Mutating a minibinder against an alphaproteobacterial dehydratase

The target was a dehydratase from Alphaproteobacteria, with this sequence: MRYFDDFDVGEEWPIDAAYEMTEEEIVAFAAKWDPQPFHINKEAASQSVYGTLTACGTHIQAVVLWLASRLPHETAVIGALGYDEVRFHRAAKLGDTLTLTIECIEKRPSGSKPDRGIVKNRHILANQDGETVFTQTTTLLIKRKV

The starting design was a 72-residue minibinder: GIENVELDWDDFTDEKFEVEEAMKFGDDLILLKLKDEKGNYYLALSPYTEENGVIKAKPPKNMMPLDPRSHQ

Structure prediction before any mutation:
């Protein structure tokens, strides 16, 4: 179990897992969530600016959740306070391998309740070439270890 | 499609959520599209069990808000 006191500003956690973008998964997600031709049809996608199938936005967000779930330790989360600076930097293409790094960018004790603190983390999703695909900032309310 | 899904919420959340979509993702996880009382959408990934055709899941407290542009 990870508590507020276990977070250090500047510490990075590269997740020891990767997600491979397959045609089957790109099409399955897009058919349900964002059925644009360039997410569903390989021939249409070959005519797009990307030249191949690309994952829809919801699929990218699901991959972030999946990779974050590979953390080896549970965090004592009381609740999520917000998500900020959500940005899609690059397309995730058919055949890409995606990896996630989580960085603690801010922590502070609660001003009103001594049993908890606020941790702000940056999520950085990158492809196999180290290029950033997606980023967001999460703000979590986390228990302190008594 | 959407199957019969039962959610067990932690004591922390008072918010009521409707399951809009559910999709198995990975070997042992269920991906959930959830809607709050204000009409906002969230994405959650949870372990699940399946008993008598009912999927039972306990969503994590830190759900990801969905971009409104990706909502159908």
């Amino acid at each position: 179990m990870r508590y507020f006191d276990d977070f250090d500003v500047g510490e990075e956690w590269p997740i020891d897992a990767a997600y491979e973008m397959t045609e089957e998964e790109i099409v399955a997600f897009a058919a349900k969530w964002d059925p644009q031709p360039f997410h569903i049809n390989k021939e249409a996608a070959s005519q797009s600016v990307y030249g191949t199938l690309t994952a829809c936005g919801t699929h990218i967000q699901a991959v972030v959740l999946w990779l974050a779930s590979r953390l080896p330790h549970e965090t004592a989360v009381i609740g999520a306070l917000g998500y900020d600076e959500v940005r899609f930097h690059r397309a995730a293409k058919l055949g890409d391998t995606l990896t996630l790094t989580i960085e603690c960018i801010e922590k502070r004790p609660s001003g009103s309740k001594p049993d908890r603190g606020i941790v702000k983390n940056r999520h950085i999703l990158a492809n196999q070439d180290g290029e950033t695909v997606f980023t967001q900032t999460t703000t979590l309310l986390i228990k302190r270890k008594v | 499609g959407i199957e019969n899904v039962e959610l067990d919420w932690d004591d922390f959340t008072d918010e009521k959520f409707e399951v809009e979509e559910a999709m198995k993702f990975g070997d042992d996880l269920i991906l959930l599209k959830l809607k709050d009382e204000k009409g906002n959408y969230y994405l959650a990934l949870s372990p699940y069990t399946e008993e008598n055709g009912v999927i039972k899941a306990k969503p994590p407290k830190n759900m990801m808000p969905l971009d409104p542009r990706s909502h159908q």

All structures and binding changes here were computed, not measured.

The first variant was Phe25→Tyr + Met64→Pro. The binder's Phe25 had rested against the target's Tyr19, Phe29, Ala62 and Trp66, and its Met64 against Gln61, Val64, Leu65 and Tyr83. The prediction was strongly unfavorable. No reliable pose emerged, though a hydroxyl in a hydrophobic site or a proline stiffening the loop could each have done harm.

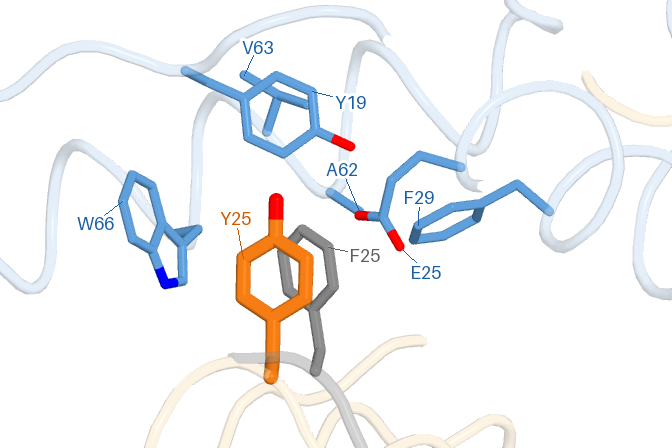
Phe25→Tyr near the target's Tyr19, Phe29, Ala62 and Trp66, with the old side chain gray, the new one orange and target residues blue. The close-ups each come from a single predicted structure, whose polar contacts are dashed; the text counts only contacts that most of the models share.

In Ala22→Met + Phe25→Asn, the same phenylalanine was replaced along with an alanine that only grazed the target's Lys32. With these in place, the binder was predicted to underperform the current lead, still the starting design. Its placement was uncertain, but small, polar asparagine would plausibly cover an aromatic patch poorly.

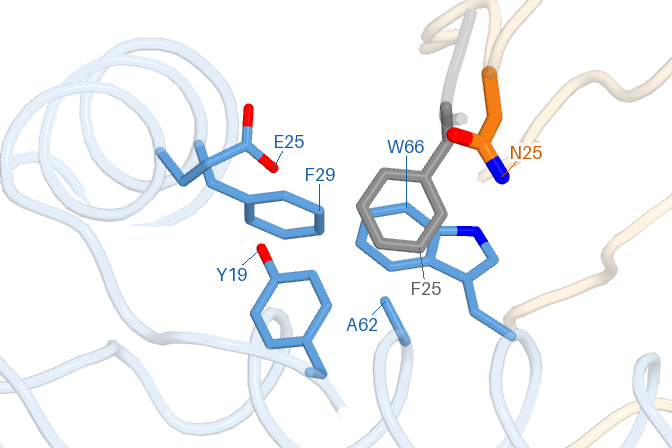
Phe25→Asn among the target's Tyr19, Phe29, Ala62 and Trp66.

Next came Leu31→Gln + Pro65→Gly. Leu31 had touched the target's Phe29 and Ala62, while Pro65 lay against the target's Tyr83 and made a backbone hydrogen bond to its Gln61. The modelled interaction was much weaker than the current lead's. Again there was no trustworthy pose. Glutamine may have disrupted a nonpolar contact, and glycine may have loosened the loop.

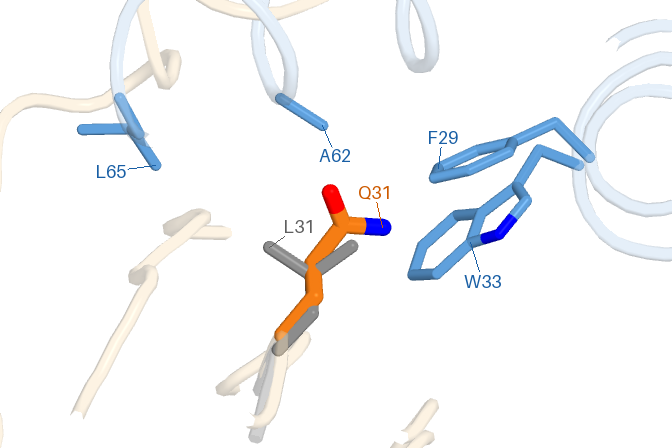
Leu31→Gln, overlaid on the earlier design's pose, near the target's Phe29, Trp33, Ala62 and Leu65.

Met64→Lys + Gln72→Trp changed the loop methionine and the terminal glutamine, which had no consistent contact with the target. The computed effect was unfavorable for binding. Lys64 hydrogen-bonded to the target's Gln61 and Gln136 but gave up Val64 and Leu65. Trp72 reached the target's Gly57 and Phe88, with a backbone hydrogen bond to the former. Perhaps these additions could not repay the lost hydrophobic packing.

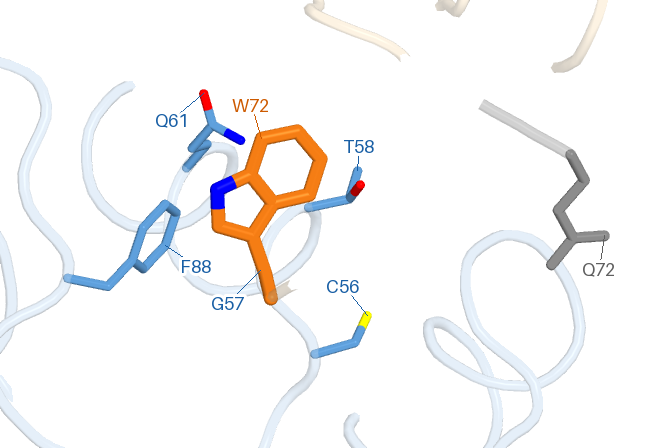
Gln72→Trp beside the target's Gly57, Thr58 and Phe88, with the old binder overlaid on the new pose.

Leu29→Gly + Asn52→Asp involved a leucine that brushed the target's Trp66, Ser69 and Arg70, and an asparagine with no stable contact. In silico, this looked like a large upgrade. Neither new residue held a contact, but the binder's Asp28 formed a salt bridge with the target's Arg70, and Phe25 reached the target's His59. Removing the leucine may have let the neighboring loop settle, although the two mutations were never separated. This variant became the current lead.

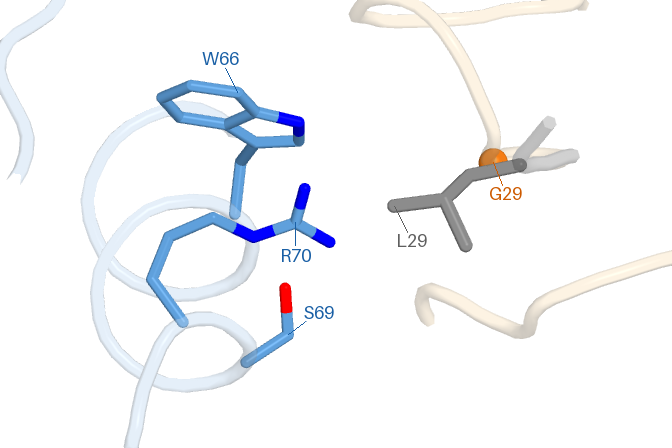
Leu29→Gly near the target's Trp66, Ser69 and Arg70.

On that background came Phe25→Tyr + Leu45→Val. Phe25 now contacted the target's His59 and Val63 as well as its earlier partners, and Leu45 lay against the target's Leu65 and Trp66. The variant was expected to be a far inferior binder. It had no dependable pose; the added hydroxyl and valine's shorter reach could both have disturbed the packing around Trp66.

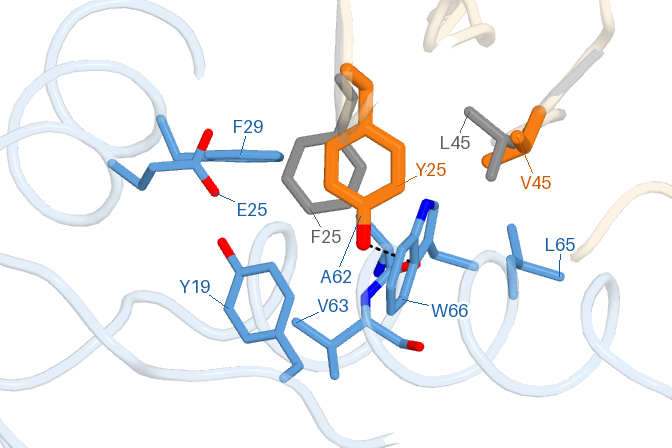
Phe25→Tyr + Leu45→Val near the target's Phe29, Ala62, Leu65 and Trp66.

Gly26→Tyr + Asn62→Phe put aromatic rings at two loop positions. Gly26 had skimmed the target's Trp66, and Asn62 its Ala80, Tyr83 and Leu140. The prediction came out strongly unfavorable. Tyr26 met the target's Tyr19 and Trp66, and Phe62 its Ala68 and His123, while Phe25 lost His59. The contacts hardly explain so large a drop, though replacing a loop glycine may have strained the backbone.

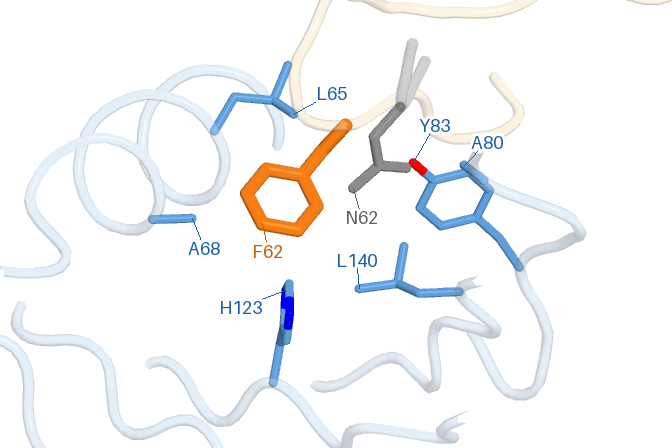
Asn62→Phe near the target's Ala68, Tyr83 and His123.

Asn62→Thr + Leu66→Phe changed that asparagine again, together with a leucine in light contact with the target's Thr58 and Gln61. With these in place, the binder was predicted to outperform the current lead. Phe66 settled against Thr58, while Thr62 only skirted the target's Leu65, Ala68, Tyr83 and Thr138. The binder's Lys61 gained a hydrogen bond to the backbone of the target's Leu71, and Met64 regained the target's Val64, though Leu43 lost some packing. A better-seated loop is a plausible explanation. Both mutations were carried forward in the new current lead.

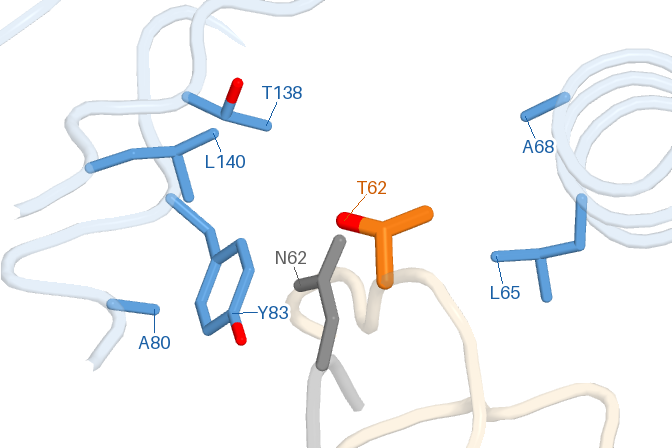
Asn62→Thr near the target's Leu65, Ala68, Tyr83 and Thr138.

Then came Ala44→Val + Lys61→Asn. Ala44 had been marginally in touch with the target's Leu65, and Lys61 had lain along the target's Ser69 while bonding to the Leu71 backbone. The modelled interaction was weaker than the current lead's. Val44 remained peripheral and Asn61 kept no lasting contact, suggesting that asparagine was too short to do the lysine's job.

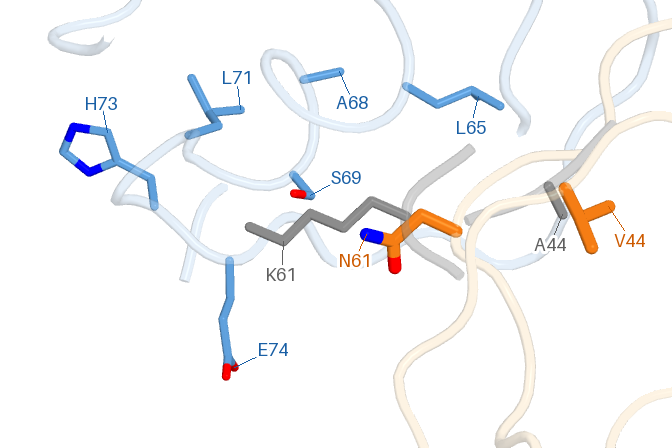
Lys61→Asn + Ala44→Val near the target's Leu65, Ser69 and Leu71.

In Lys33→Glu + Met63→Leu, the lysine had leaned on the target's Trp33 and the methionine on its Tyr83. The computed effect was about neutral for binding. Glu33 hydrogen-bonded to Trp33, Thr62 gained a hydrogen bond to Tyr83, and Leu63 drew back from that ring. The Asp28 salt bridge and Phe25's contact with His59 disappeared, so either gains offset losses or those contacts mattered little. The current lead stayed.

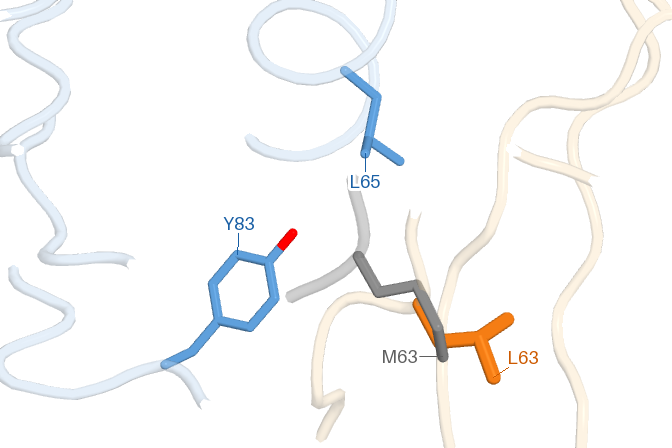
Met63→Leu near the target's Leu65 and Tyr83.

Glu21→Ile + Phe25→Tyr paired a change at the phenylalanine with one at a glutamate that touched the target's Lys32 and Trp33 and formed a salt bridge with the lysine. In silico, it looked like a major downgrade. Ile21 kept only Trp33. Tyr25 retained the target's Phe29, Ala62 and Trp66 but lost Tyr19, His59 and Val63. The missing charge pair and a ring apparently displaced by its hydroxyl probably shared the cost.

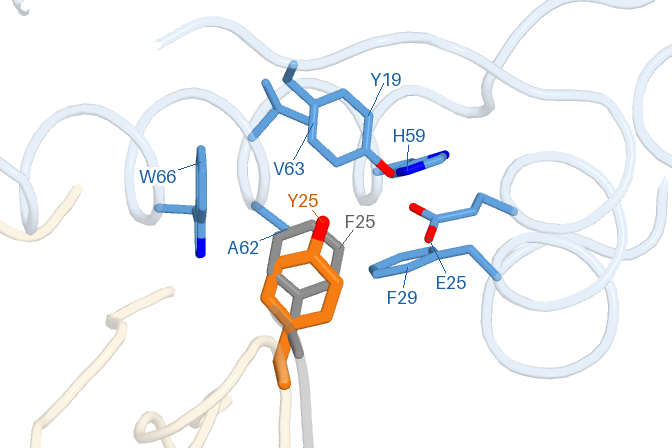
Phe25→Tyr among the target's Tyr19, Phe29, His59, Ala62, Val63 and Trp66.

Phe25→Met + Lys61→Leu placed nonpolar side chains at the phenylalanine's site and at the lysine that bonded to the target's Leu71. This was expected to be a much poorer binder. Met25 kept most of the ring's partners, except the target's His59, and Leu61 still touched Ser69 but could not make the hydrogen bond. That loss may have mattered, and a flexible methionine may not match a flat ring even with similar neighbors.

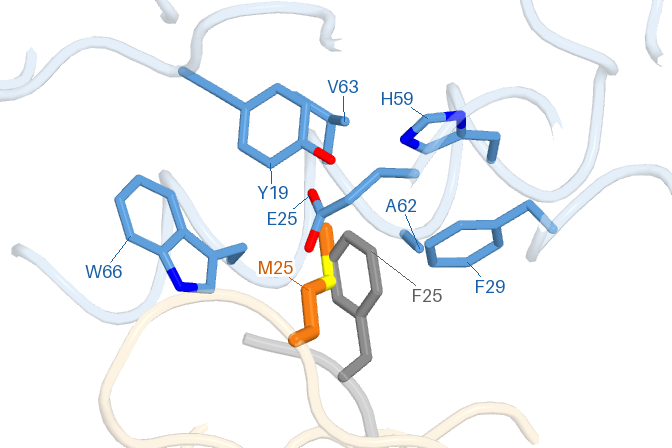
Phe25→Met among the target's Tyr19, Phe29, Ala62, Val63 and Trp66.

Glu21→Met + Phe25→Leu again altered the salt-bridging glutamate and the ring beside the target's Phe29 and Trp66. The prediction was heavily unfavorable. Met21 touched the target's Lys32 and Trp33 without pairing charges, and Leu25 reached only Phe29 and Trp66, suggesting an underfilled site. At the binder's tail, His71 and Gln72 also lost hydrogen bonds to the target's Asp34 and His39.

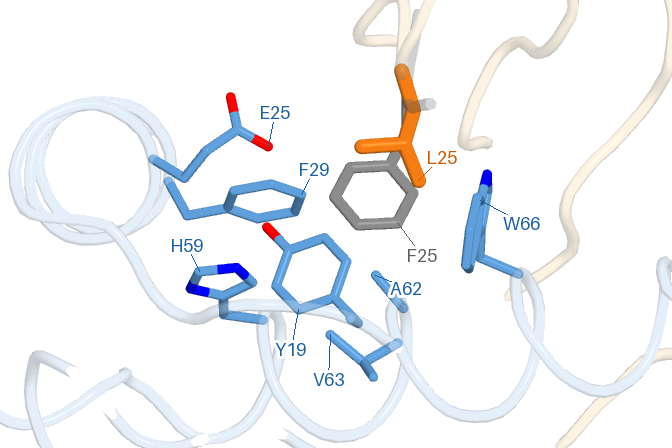
Phe25→Leu near the target's Tyr19, Phe29, His59 and Trp66.

Tyr42→Leu + Ala44→Ile changed a tyrosine that lay against the target's Tyr83 and the alanine at the fringe of its Leu65. So mutated, the binder was predicted to underperform the current lead. Leu42 scarcely reached Tyr83, Ile44 stayed marginal, and the hydrogen bonds from the binder's Lys61 and His71 were lost. The aromatic contact may have been useful, while added bulk at 44 seemed to offer little.

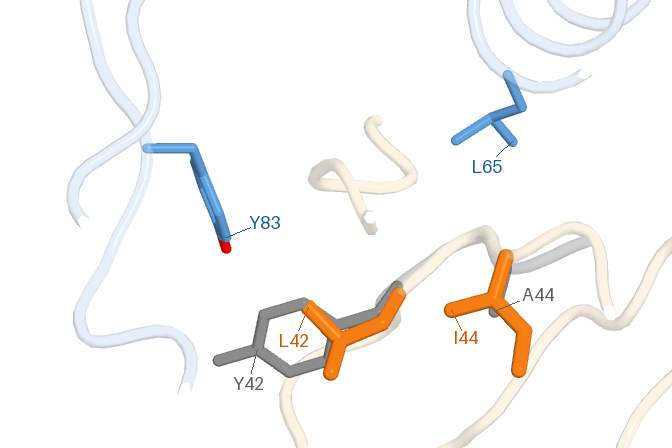
Tyr42→Leu + Ala44→Ile near the target's Leu65 and Tyr83.

Phe25→Met + Leu43→Pro replaced the ring on the hydrophobic patch and a strand leucine that touched the target's Trp33, Thr58 and Gln61. The modelled interaction was far weaker than the current lead's. No credible pose was found. Proline lacks the backbone hydrogen needed for strand pairing, so damage to the fold may have compounded the loss of the ring.

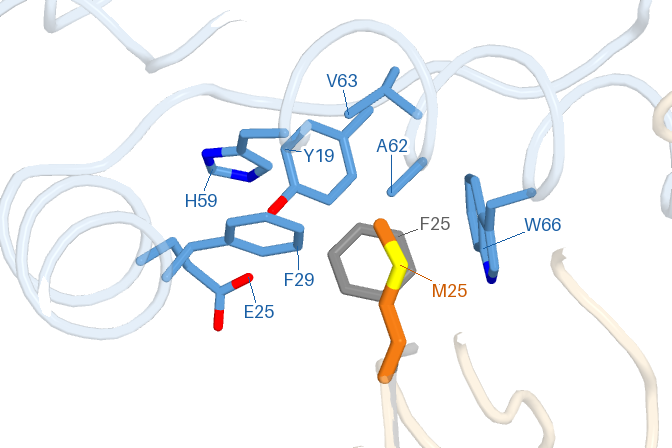
Phe25→Met, overlaid on the earlier design's pose, near the target's Tyr19, Phe29 and Trp66.

Met64→Trp + Pro65→Val changed two loop neighbors. Met64 had contacted the target's Gln61, Val64, Leu65, Phe134 and Gln136, and Pro65 had touched its Tyr83 and Val86 while making the backbone bond to Gln61. The computed effect was very unfavorable for binding. Trp64 lost Gln61 and Phe134 and spread toward the target's Tyr83, His123 and Thr138. Val65 bonded to Tyr83 instead of Gln61, and the tail lost its bonds to Asp34 and His39. The bulkier residue and the missing proline probably shifted the loop.

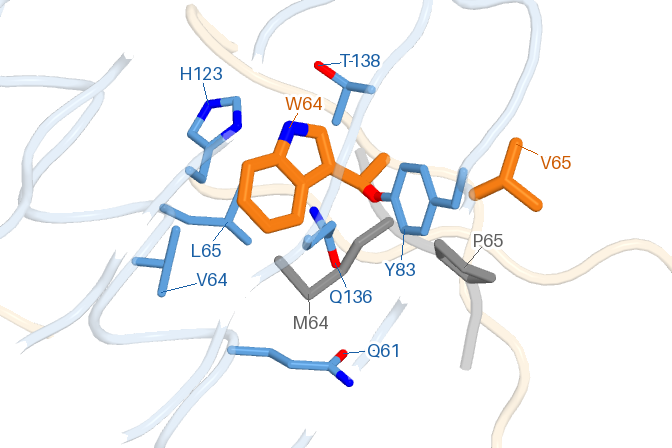
Met64→Trp + Pro65→Val near the target's Gln61, Val64, Leu65, Tyr83 and His123.

The best design overall carried Leu29→Gly + Asn52→Asp + Asn62→Thr + Leu66→Phe. It had a confidently modelled interface and was predicted to bind far better than the start.

Its sequence was: GIENVELDWDDFTDEKFEVEEAMKFGDDGILLKLKDEKGNYYLALSPYTEEDGVIKAKPPKTMMPFDPRSHQ

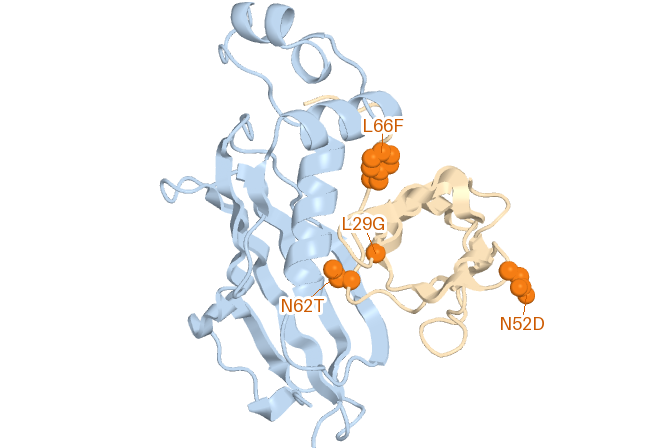
The final complex, with the target pale blue, the binder pale orange and side chains that differ from the start as orange spheres.

So what does this target want? Mutations always came in pairs, so each preference is an inference. The predictions favor phenylalanine at binder position 25, against the target's Tyr19, Phe29, Ala62, Val63 and Trp66; every variant with tyrosine, asparagine, methionine or leucine there fell behind. They favor leucines at 31, 43 and 45 for the surrounding surface, and tyrosine at 42 beside the target's Tyr83. In the binder's long loop, they favor a slender, nonpolar methionine at 64 and proline at 65, around the target's Gln61. Among polar contacts, they favor Glu21 pairing with the target's Lys32 and Lys61 reaching its Leu71 backbone.

The predicted gains came from the margins, with glycine at 29 alongside aspartate at 52, and threonine at 62 alongside phenylalanine at 66. The predictions argue against polar replacements in the hydrophobic patch, proline within a strand, and extra bulk at 26, 44, 62 or 64, even where it creates new contacts.